# Mutations in a minibinder designed against YbeY

The target was endoribonuclease YbeY from Chloroflexota.

Target sequence: MIERTIDDGRWTVIQRQDLDLPIHFQVDSAFAARVQRARLARSARRTLRAEKSRGDVTIVVTTDAKIRRLNKKFHATDAATDVLAFPSRTLGDHKGRPYVGDIIISYDTARKNARRAGWQIANELDLLVVHGILHLLGYADTSPRQRARMWQRQEKILQKRIRTMDGRRKTIYERR

Starting minibinder sequence: MIEISIWDPRDLEAALAYADRWKADNPDSDDALVLLYHRPDGTVEEFDLYDVDIDALRRRVRQ

This is the structural model for those sequences.
């Protein structure tokens, strides 16, 4: 932790390195230039901080084809899924820190969802990261009550109102 | 995480200038960059300096 006092102590700057655990990325080369890794890492850390979690996360950004194969293999459905969450069962190579899990995002589906929601792809990717991490931390969205709890949490973390017309697939963005 | 705390609205522009210089010096950083405005009533308002309308922020702090 590094703290600095500025302008005779009128205001301060604090750098908290122990709160900024690494976020690991695997981004398909087709999207490498279009994915803002630093932004998504910030969204992931914001979510972990809000939920008081200290574990590592891997964010994978891939194609519809690849995520569809994973969805079929592990969830026995071919549903249109924009994000998959795989909680960790074992401690990885993260030096004894808990490994929370993997989040797999389809860039292609995210782009379509962003267009339907009327906001930028970067906003949609932020939402998918938040959503995926909440799933890794045990939130569910299979019942109306679970879905409402999860949506409330997502809106608080994003500091944005998120409206939907058919579940989580359409977001109406209102600035705060 | 970089946490910038101000208590007086008159320090806002200096804090924002610090944040802009930090971004310019650290273009590849994935650290969060947050302004905390500590209001006189003891409440704290938080602004994400990577995803904020700066004019709206100025209006909020000067209220």
């Amino acid at each position: 932790m590094i703290e600095r006092t500025i302008d005779d102590g009128r205001w301060t700057v604090i750098q908290r390195q122990d709160l900024d655990l690494p976020i690991h990325f695997q981004v398909d080369s087709a999207f490498a230039a279009r994915v803002q890794r630093a932004r998504l890492a910030r969204s992931a850390r914001r979510t972990l901080r809000a939920e008081k979690s200290r574990g590592d996360v891997t964010i994978v950004v891939t194609t519809d084809a690849k995520i569809r194969r994973l969805n079929k293999k592990f969830h026995a459905t071919d549903a249109a899924t924009d994000v998959l969450a795989f909680p960790s069962r074992t401690l990885g190579d993260h030096k004894g820190r808990p490994y929370v899990g993997d989040i797999i995002i389809s860039y292609d589906t995210a782009r379509k969802n962003a267009r339907r929601a009327g906001w930028q792809i970067a906003n949609e990717l932020d939402l998918l990261v938040v959503h995926g991490i909440l799933h890794l931390l045990g939130y569910a969205d299979t019942s109306p009550r679970q879905r409402a709890r999860m949506w409330q949490r997502q809106e608080k973390i994003l500091q944005k109102r998120i409206r939907t017309m058919d579940g989580r697939r359409k977001t109406i963005y209102e600035r705060r | 995480m970089i946490e910038i705390s101000i208590w007086d609205p008159r320090d806002l522009e200096a804090a924002l200038a610090y944040a802009d210089r930090w971004k310019a010096d650290n273009p590849d950083s994935d650290d969060a960059l947050v302004l905390l405005y500590h209001r006189p009533d003891g409440t704290v308002e938080e602004f994400d300096l990577y995803d904020v309308d700066i004019d709206a922020l100025r209006r909020r702090v000067r209220q």

All structures and binding outcomes described here came from computational prediction, and none was measured.

## Y18T

Y18, in the binder's first helix, hydrogen-bonded to target R4 and rested against target W11 and V13. The Y18T candidate was predicted to bind less well than the starting design, which remained the baseline. It could not be placed reliably on the target. Threonine probably lacked the reach and aromatic surface to replace tyrosine.

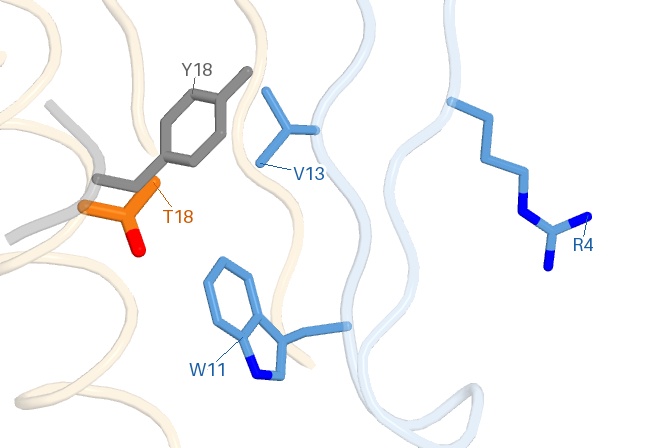
Y18T with target R4, W11 and V13; in close-ups the old side chain is gray, the new one orange and target residues blue. In every panel, a dashed line is a polar contact in that particular model; the text counts only contacts that most of the models share.

## I6W/Y50D

I6, in the binder's first strand, contacted target W11, while loop residue Y50 lay against target R42. Judged against the baseline, I6W/Y50D diminished predicted binding and was dropped. Its placement was uncertain. Crowding near target W11 or loss of the ring beside target R42 could have been responsible.

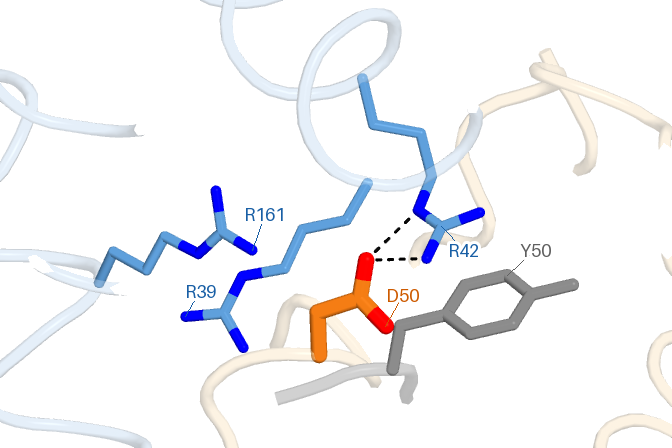
Y50D with target R39, R42 and R161.

## E3D

Binder E3, in the first strand, paired its backbone with target I14 and formed a salt bridge with target R16. The E3D candidate performed worse than the baseline in prediction and was discarded. No dependable binding mode emerged. Because the charge was preserved, side-chain length or glutamate's greater preference for strands may have mattered.

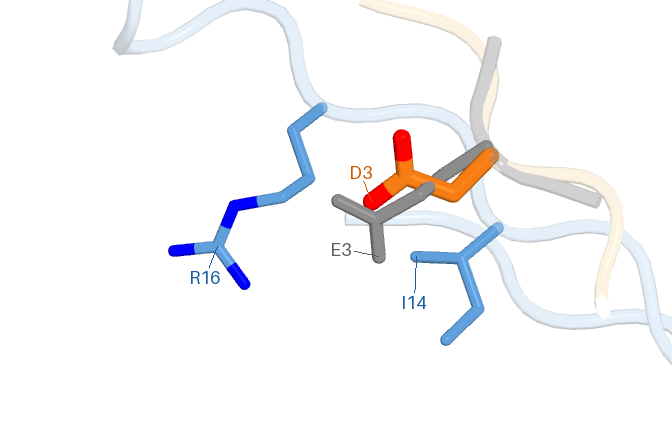
E3D with target I14 and R16.

## E46M

E46, in the binder's third strand, formed a salt bridge with target R49. E46M impaired predicted binding and was not kept. The modelled complex was unreliable, but neutral methionine cannot form a salt bridge, suggesting that this arginine-rich surface favored an acid here.

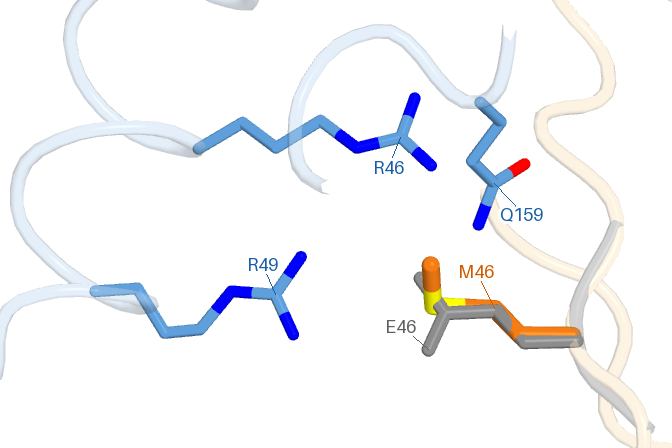
E46M, laid onto the earlier design's pose, with target R46, R49 and Q159.

## I6F/D8E/D30F

Binder I6 contacted target W11, and loop residue D8 formed a salt bridge with target R10. D30, in another binder loop, touched target A38 and held target R45 through a salt bridge and a backbone hydrogen bond. The I6F/D8E/D30F candidate was a poorer predicted binder than the baseline and was set aside. Its position on the target was unresolved, and no single mutation could be blamed.

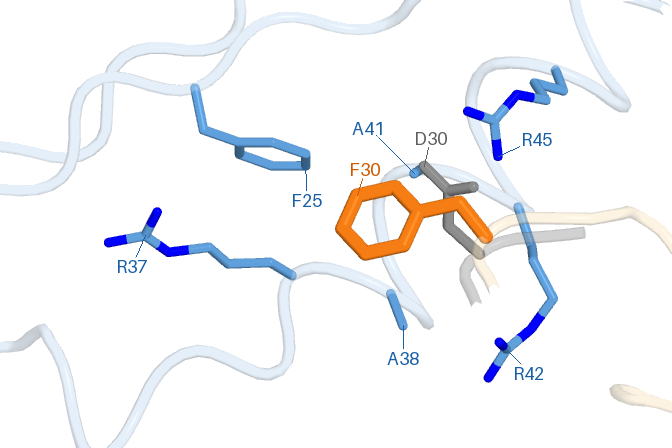
D30F with target F25, A38, A41, R42 and R45.

## F47I

F47, in the binder's third strand, had no consistent contact with the target. Relative to the baseline, F47I improved predicted binding and was carried forward. I47 only grazed target Q159, but binder D51 gained a backbone hydrogen bond to that residue. The benefit may have been indirect, with isoleucine settling the strand and adjoining loop.

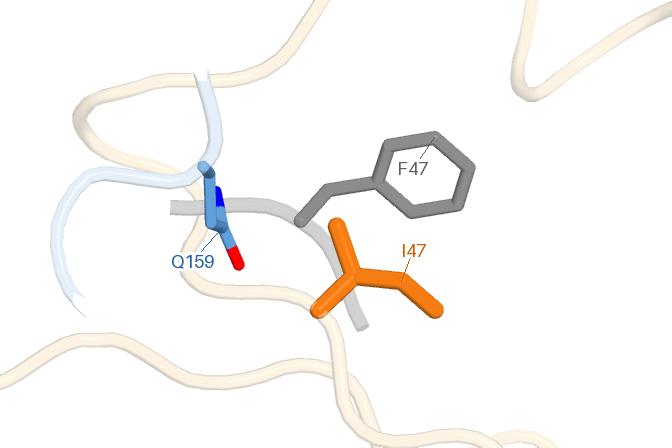
F47I with target Q159.

## A14T/A15L

A14 and A15, in the binder's first helix, both sat against target W11. The A14T/A15L candidate performed far worse than the baseline in prediction and was rejected. It had no well-defined binding mode. Leucine may have crowded the tryptophan, or threonine may have destabilized the helix.

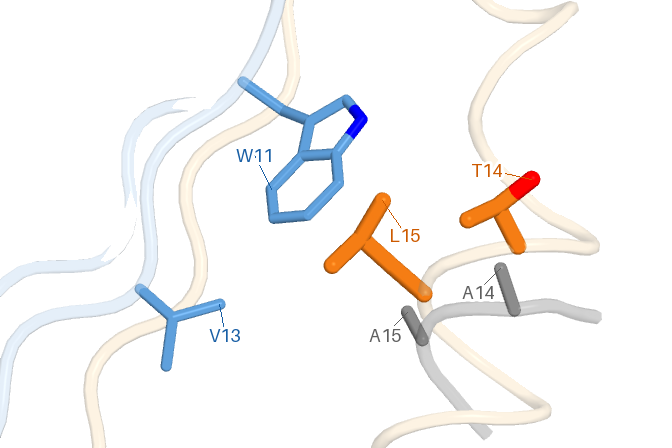
A14T/A15L with target W11 and V13.

## V34I/E45D

V34, in the binder's second strand, brushed target R49, while E45, in the third, made no lasting target contact. V34I/E45D strengthened predicted binding and joined F47I in the baseline. Neither position gained contacts, and binder D51 lost both its hydrogen bond to target Q159 and its salt bridge with target K160. The contacts did not explain the improvement.

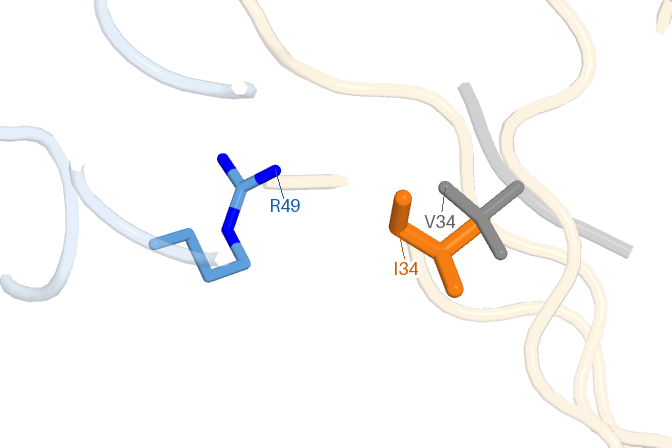
V34I with target R49.

## A32E

Binder loop residue A32 made only marginal contact with target R49. The A32E candidate was a better predicted binder and became the baseline. E32 lay against target R45 and R46 and formed a salt bridge with target R49. Elsewhere, binder E46 regained its salt bridge with target R49 and added a backbone hydrogen bond to target Q159, while binder D51 recovered its pairing with target K160. A long acidic side chain probably complemented the arginine cluster and steadied nearby contacts.

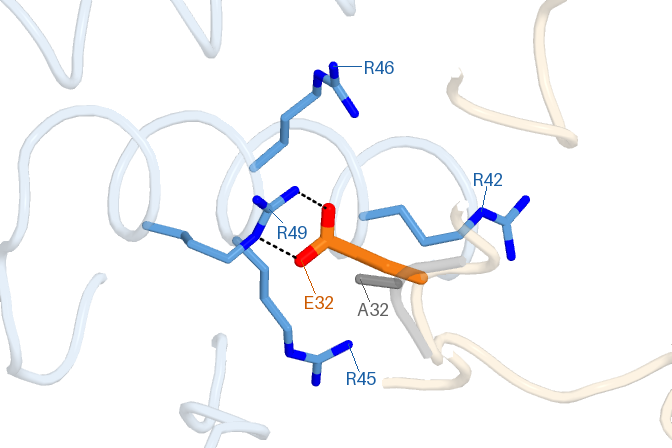
A32E with target R42, R45, R46 and R49.

## A14K

Helical binder residue A14 rested on target W11. Compared with the baseline, A14K left predicted binding about the same and was not adopted. K14 maintained the contact, presumably through its flexible hydrocarbon portion. This position therefore did not appear to require a small residue.

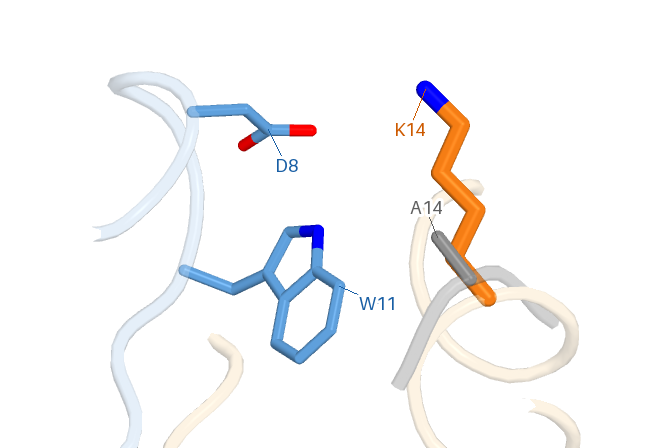
A14K with target D8 and W11.

## D30W

Binder D30 touched target A38 and A41, with a salt bridge and a backbone hydrogen bond to target R45. The D30W candidate performed on par with the baseline in prediction, and aspartate was retained. W30 lost the salt bridge, kept the other contacts and reached target I23 and F25. Added hydrophobic contact may have offset the lost charge pairing.

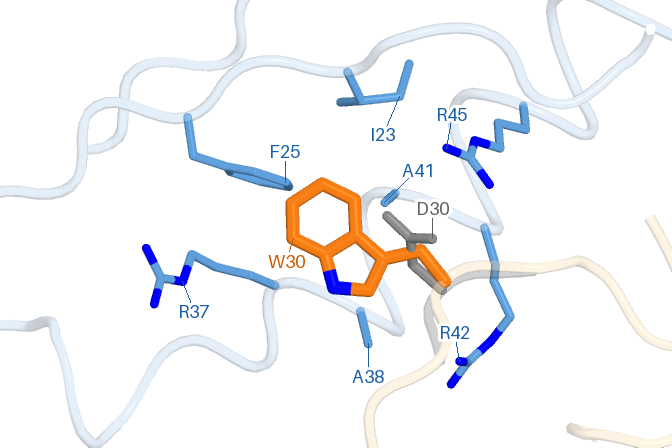
D30W with target I23, F25, A38, A41 and R45.

## D8E/E32R

Binder loop residues D8 and E32 formed salt bridges with target R10 and R49, respectively, and E32 also contacted target R45 and R46. D8E/E32R severely impaired predicted binding and was dropped. No trustworthy complex was obtained. Repulsion between R32 and the target's arginines was a likely cause, although D8E, present in an earlier weaker candidate too, may have contributed.

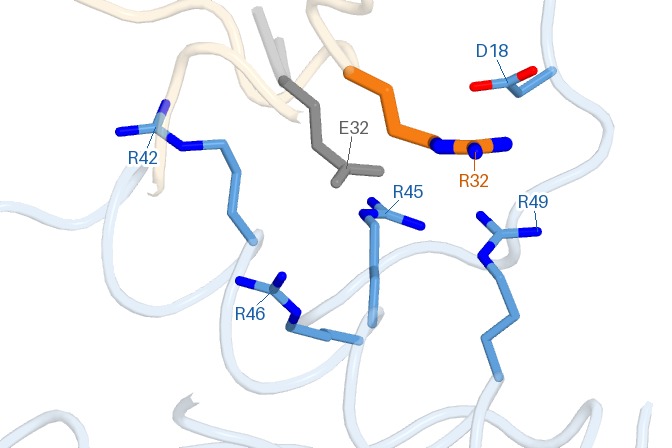
E32R with target R42, R45, R46 and R49.

## I34V/T43R/Y50W

Binder I34 lightly touched target R46 and R49, T43 in the third strand had no persistent target contact, and Y50 lay against target R42. The I34V/T43R/Y50W candidate was predicted to bind better and replaced the baseline. The restored V34 kept its glancing contacts, R43 did not engage the target, and W50 stayed against target R42. A larger ring may have stacked better with that arginine, but no candidate isolated this effect.

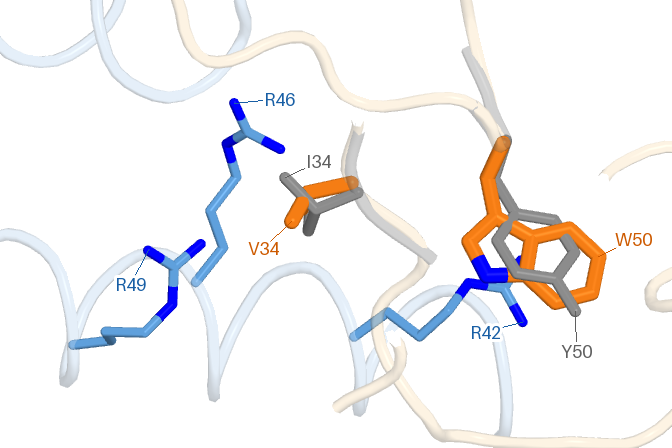
I34V and Y50W with target R42, R46 and R49.

## E32A

In this baseline, binder E32 leaned on target R46 and paired its charge with target R49. Judged against it, E32A greatly diminished predicted binding and was discarded. A32 only skimmed target R49, and binder E46 lost its backbone hydrogen bond to target Q159. This reversion supported a major role for the glutamate, probably including support of neighboring contacts.

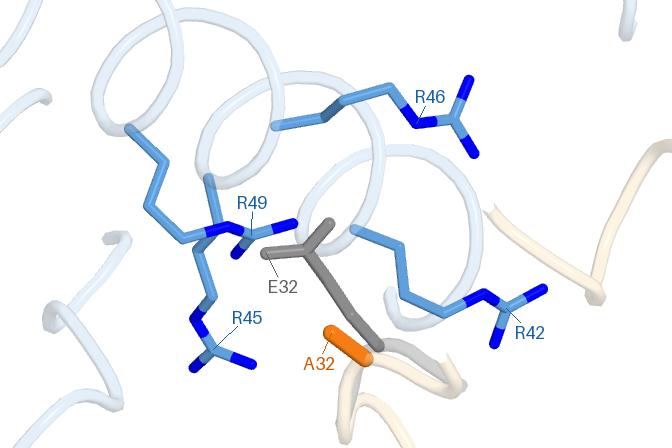
E32A with target R42, R45, R46 and R49.

## E32W

E32W replaced the same binder glutamate, which contacted target R46 and R49. The candidate performed far worse than the baseline in prediction and was not kept. Its binding mode was uncertain. Although tryptophan can stack with arginine, aromatic bulk apparently could not substitute for negative charge here.

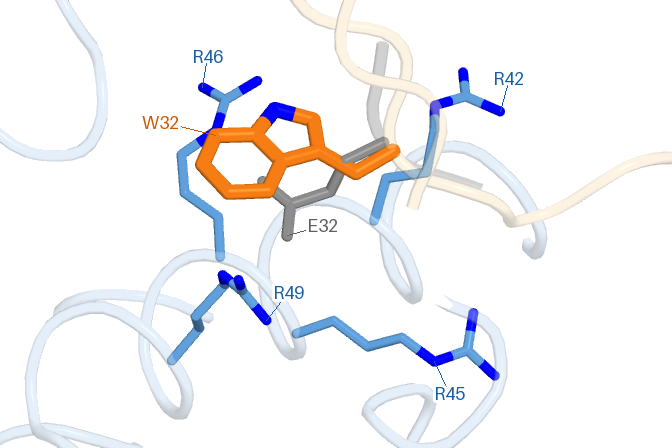
E32W with target R42, R45, R46 and R49.

## E3D/S5D/E32D

Binder E3 and S5 paired through their backbones with target I14 and T12, respectively. E3 also formed a salt bridge with target R16, and E32 engaged target R46 and R49. E3D/S5D/E32D sharply weakened predicted binding and was rejected.

The backbone pairing and both salt bridges survived, and D5 added a hydrogen bond to target T12. However, D32 lay against target R49 instead of R46. Binder W7 lost contact with target T12, binder D30 no longer nestled against target R45, and binder E46 lost its salt bridge with target R49. Shorter acids may have shifted the interface, but E3D was unfavorable alone, so the loss could not be assigned to E32D.

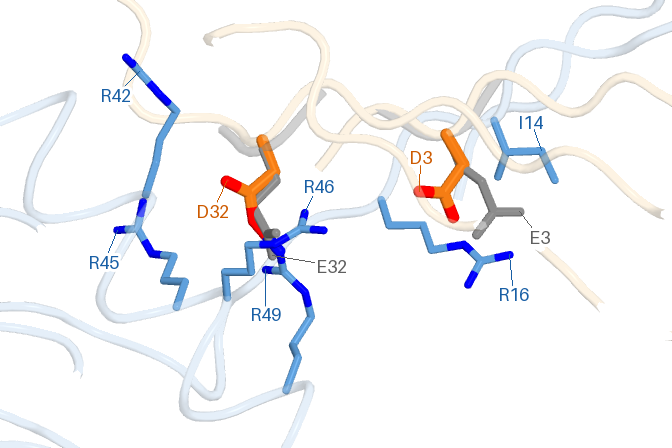
E3D and E32D with target I14, R16, R45, R46 and R49.

## Final design

The best design was the baseline established by I34V/T43R/Y50W, which differed from the start by A32E/T43R/E45D/F47I/Y50W. It was predicted to bind far better than the starting design, and its interface was modelled with confidence.

Final minibinder sequence: MIEISIWDPRDLEAALAYADRWKADNPDSDDELVLLYHRPDGRVDEIDLWDVDIDALRRRVRQ

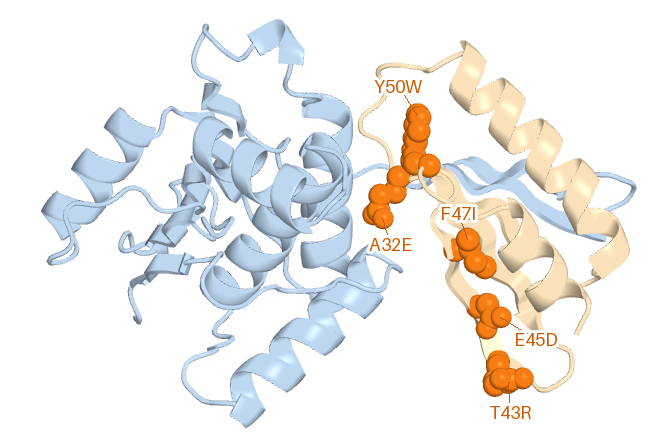
The final complex, with the target pale blue, the binder pale orange and side chains that differ from the start as orange spheres.

## What the predictions favored

On the target's strands, the predictions favored backbone pairing of binder M1, E3 and S5 with target R16, I14 and T12, with glutamate preferred to aspartate at binder position 3. Binder I4, I6, W7, A14, A15 and Y18 formed a largely hydrophobic surround for target W11, while binder D8 and D11 met target R10.

The target's helical arginines favored acids. The clearest preference was for glutamate at binder position 32, facing target R46 and R49, with binder E46 and D48 alongside and binder D51 reaching target K160. Binder position 30 accepted aspartate or tryptophan, and position 14 tolerated lysine. Isoleucine was preferred to phenylalanine at binder position 47, and an aromatic residue at position 50 appeared to suit target R42.

The predictions argued against removing the charge of binder E32 or E46 and against shortening binder E3 or Y18. Larger residues at binder positions 6 and 15, glutamate at 8, and arginine or aspartate at 32 also warranted caution, although these were tested only in combinations.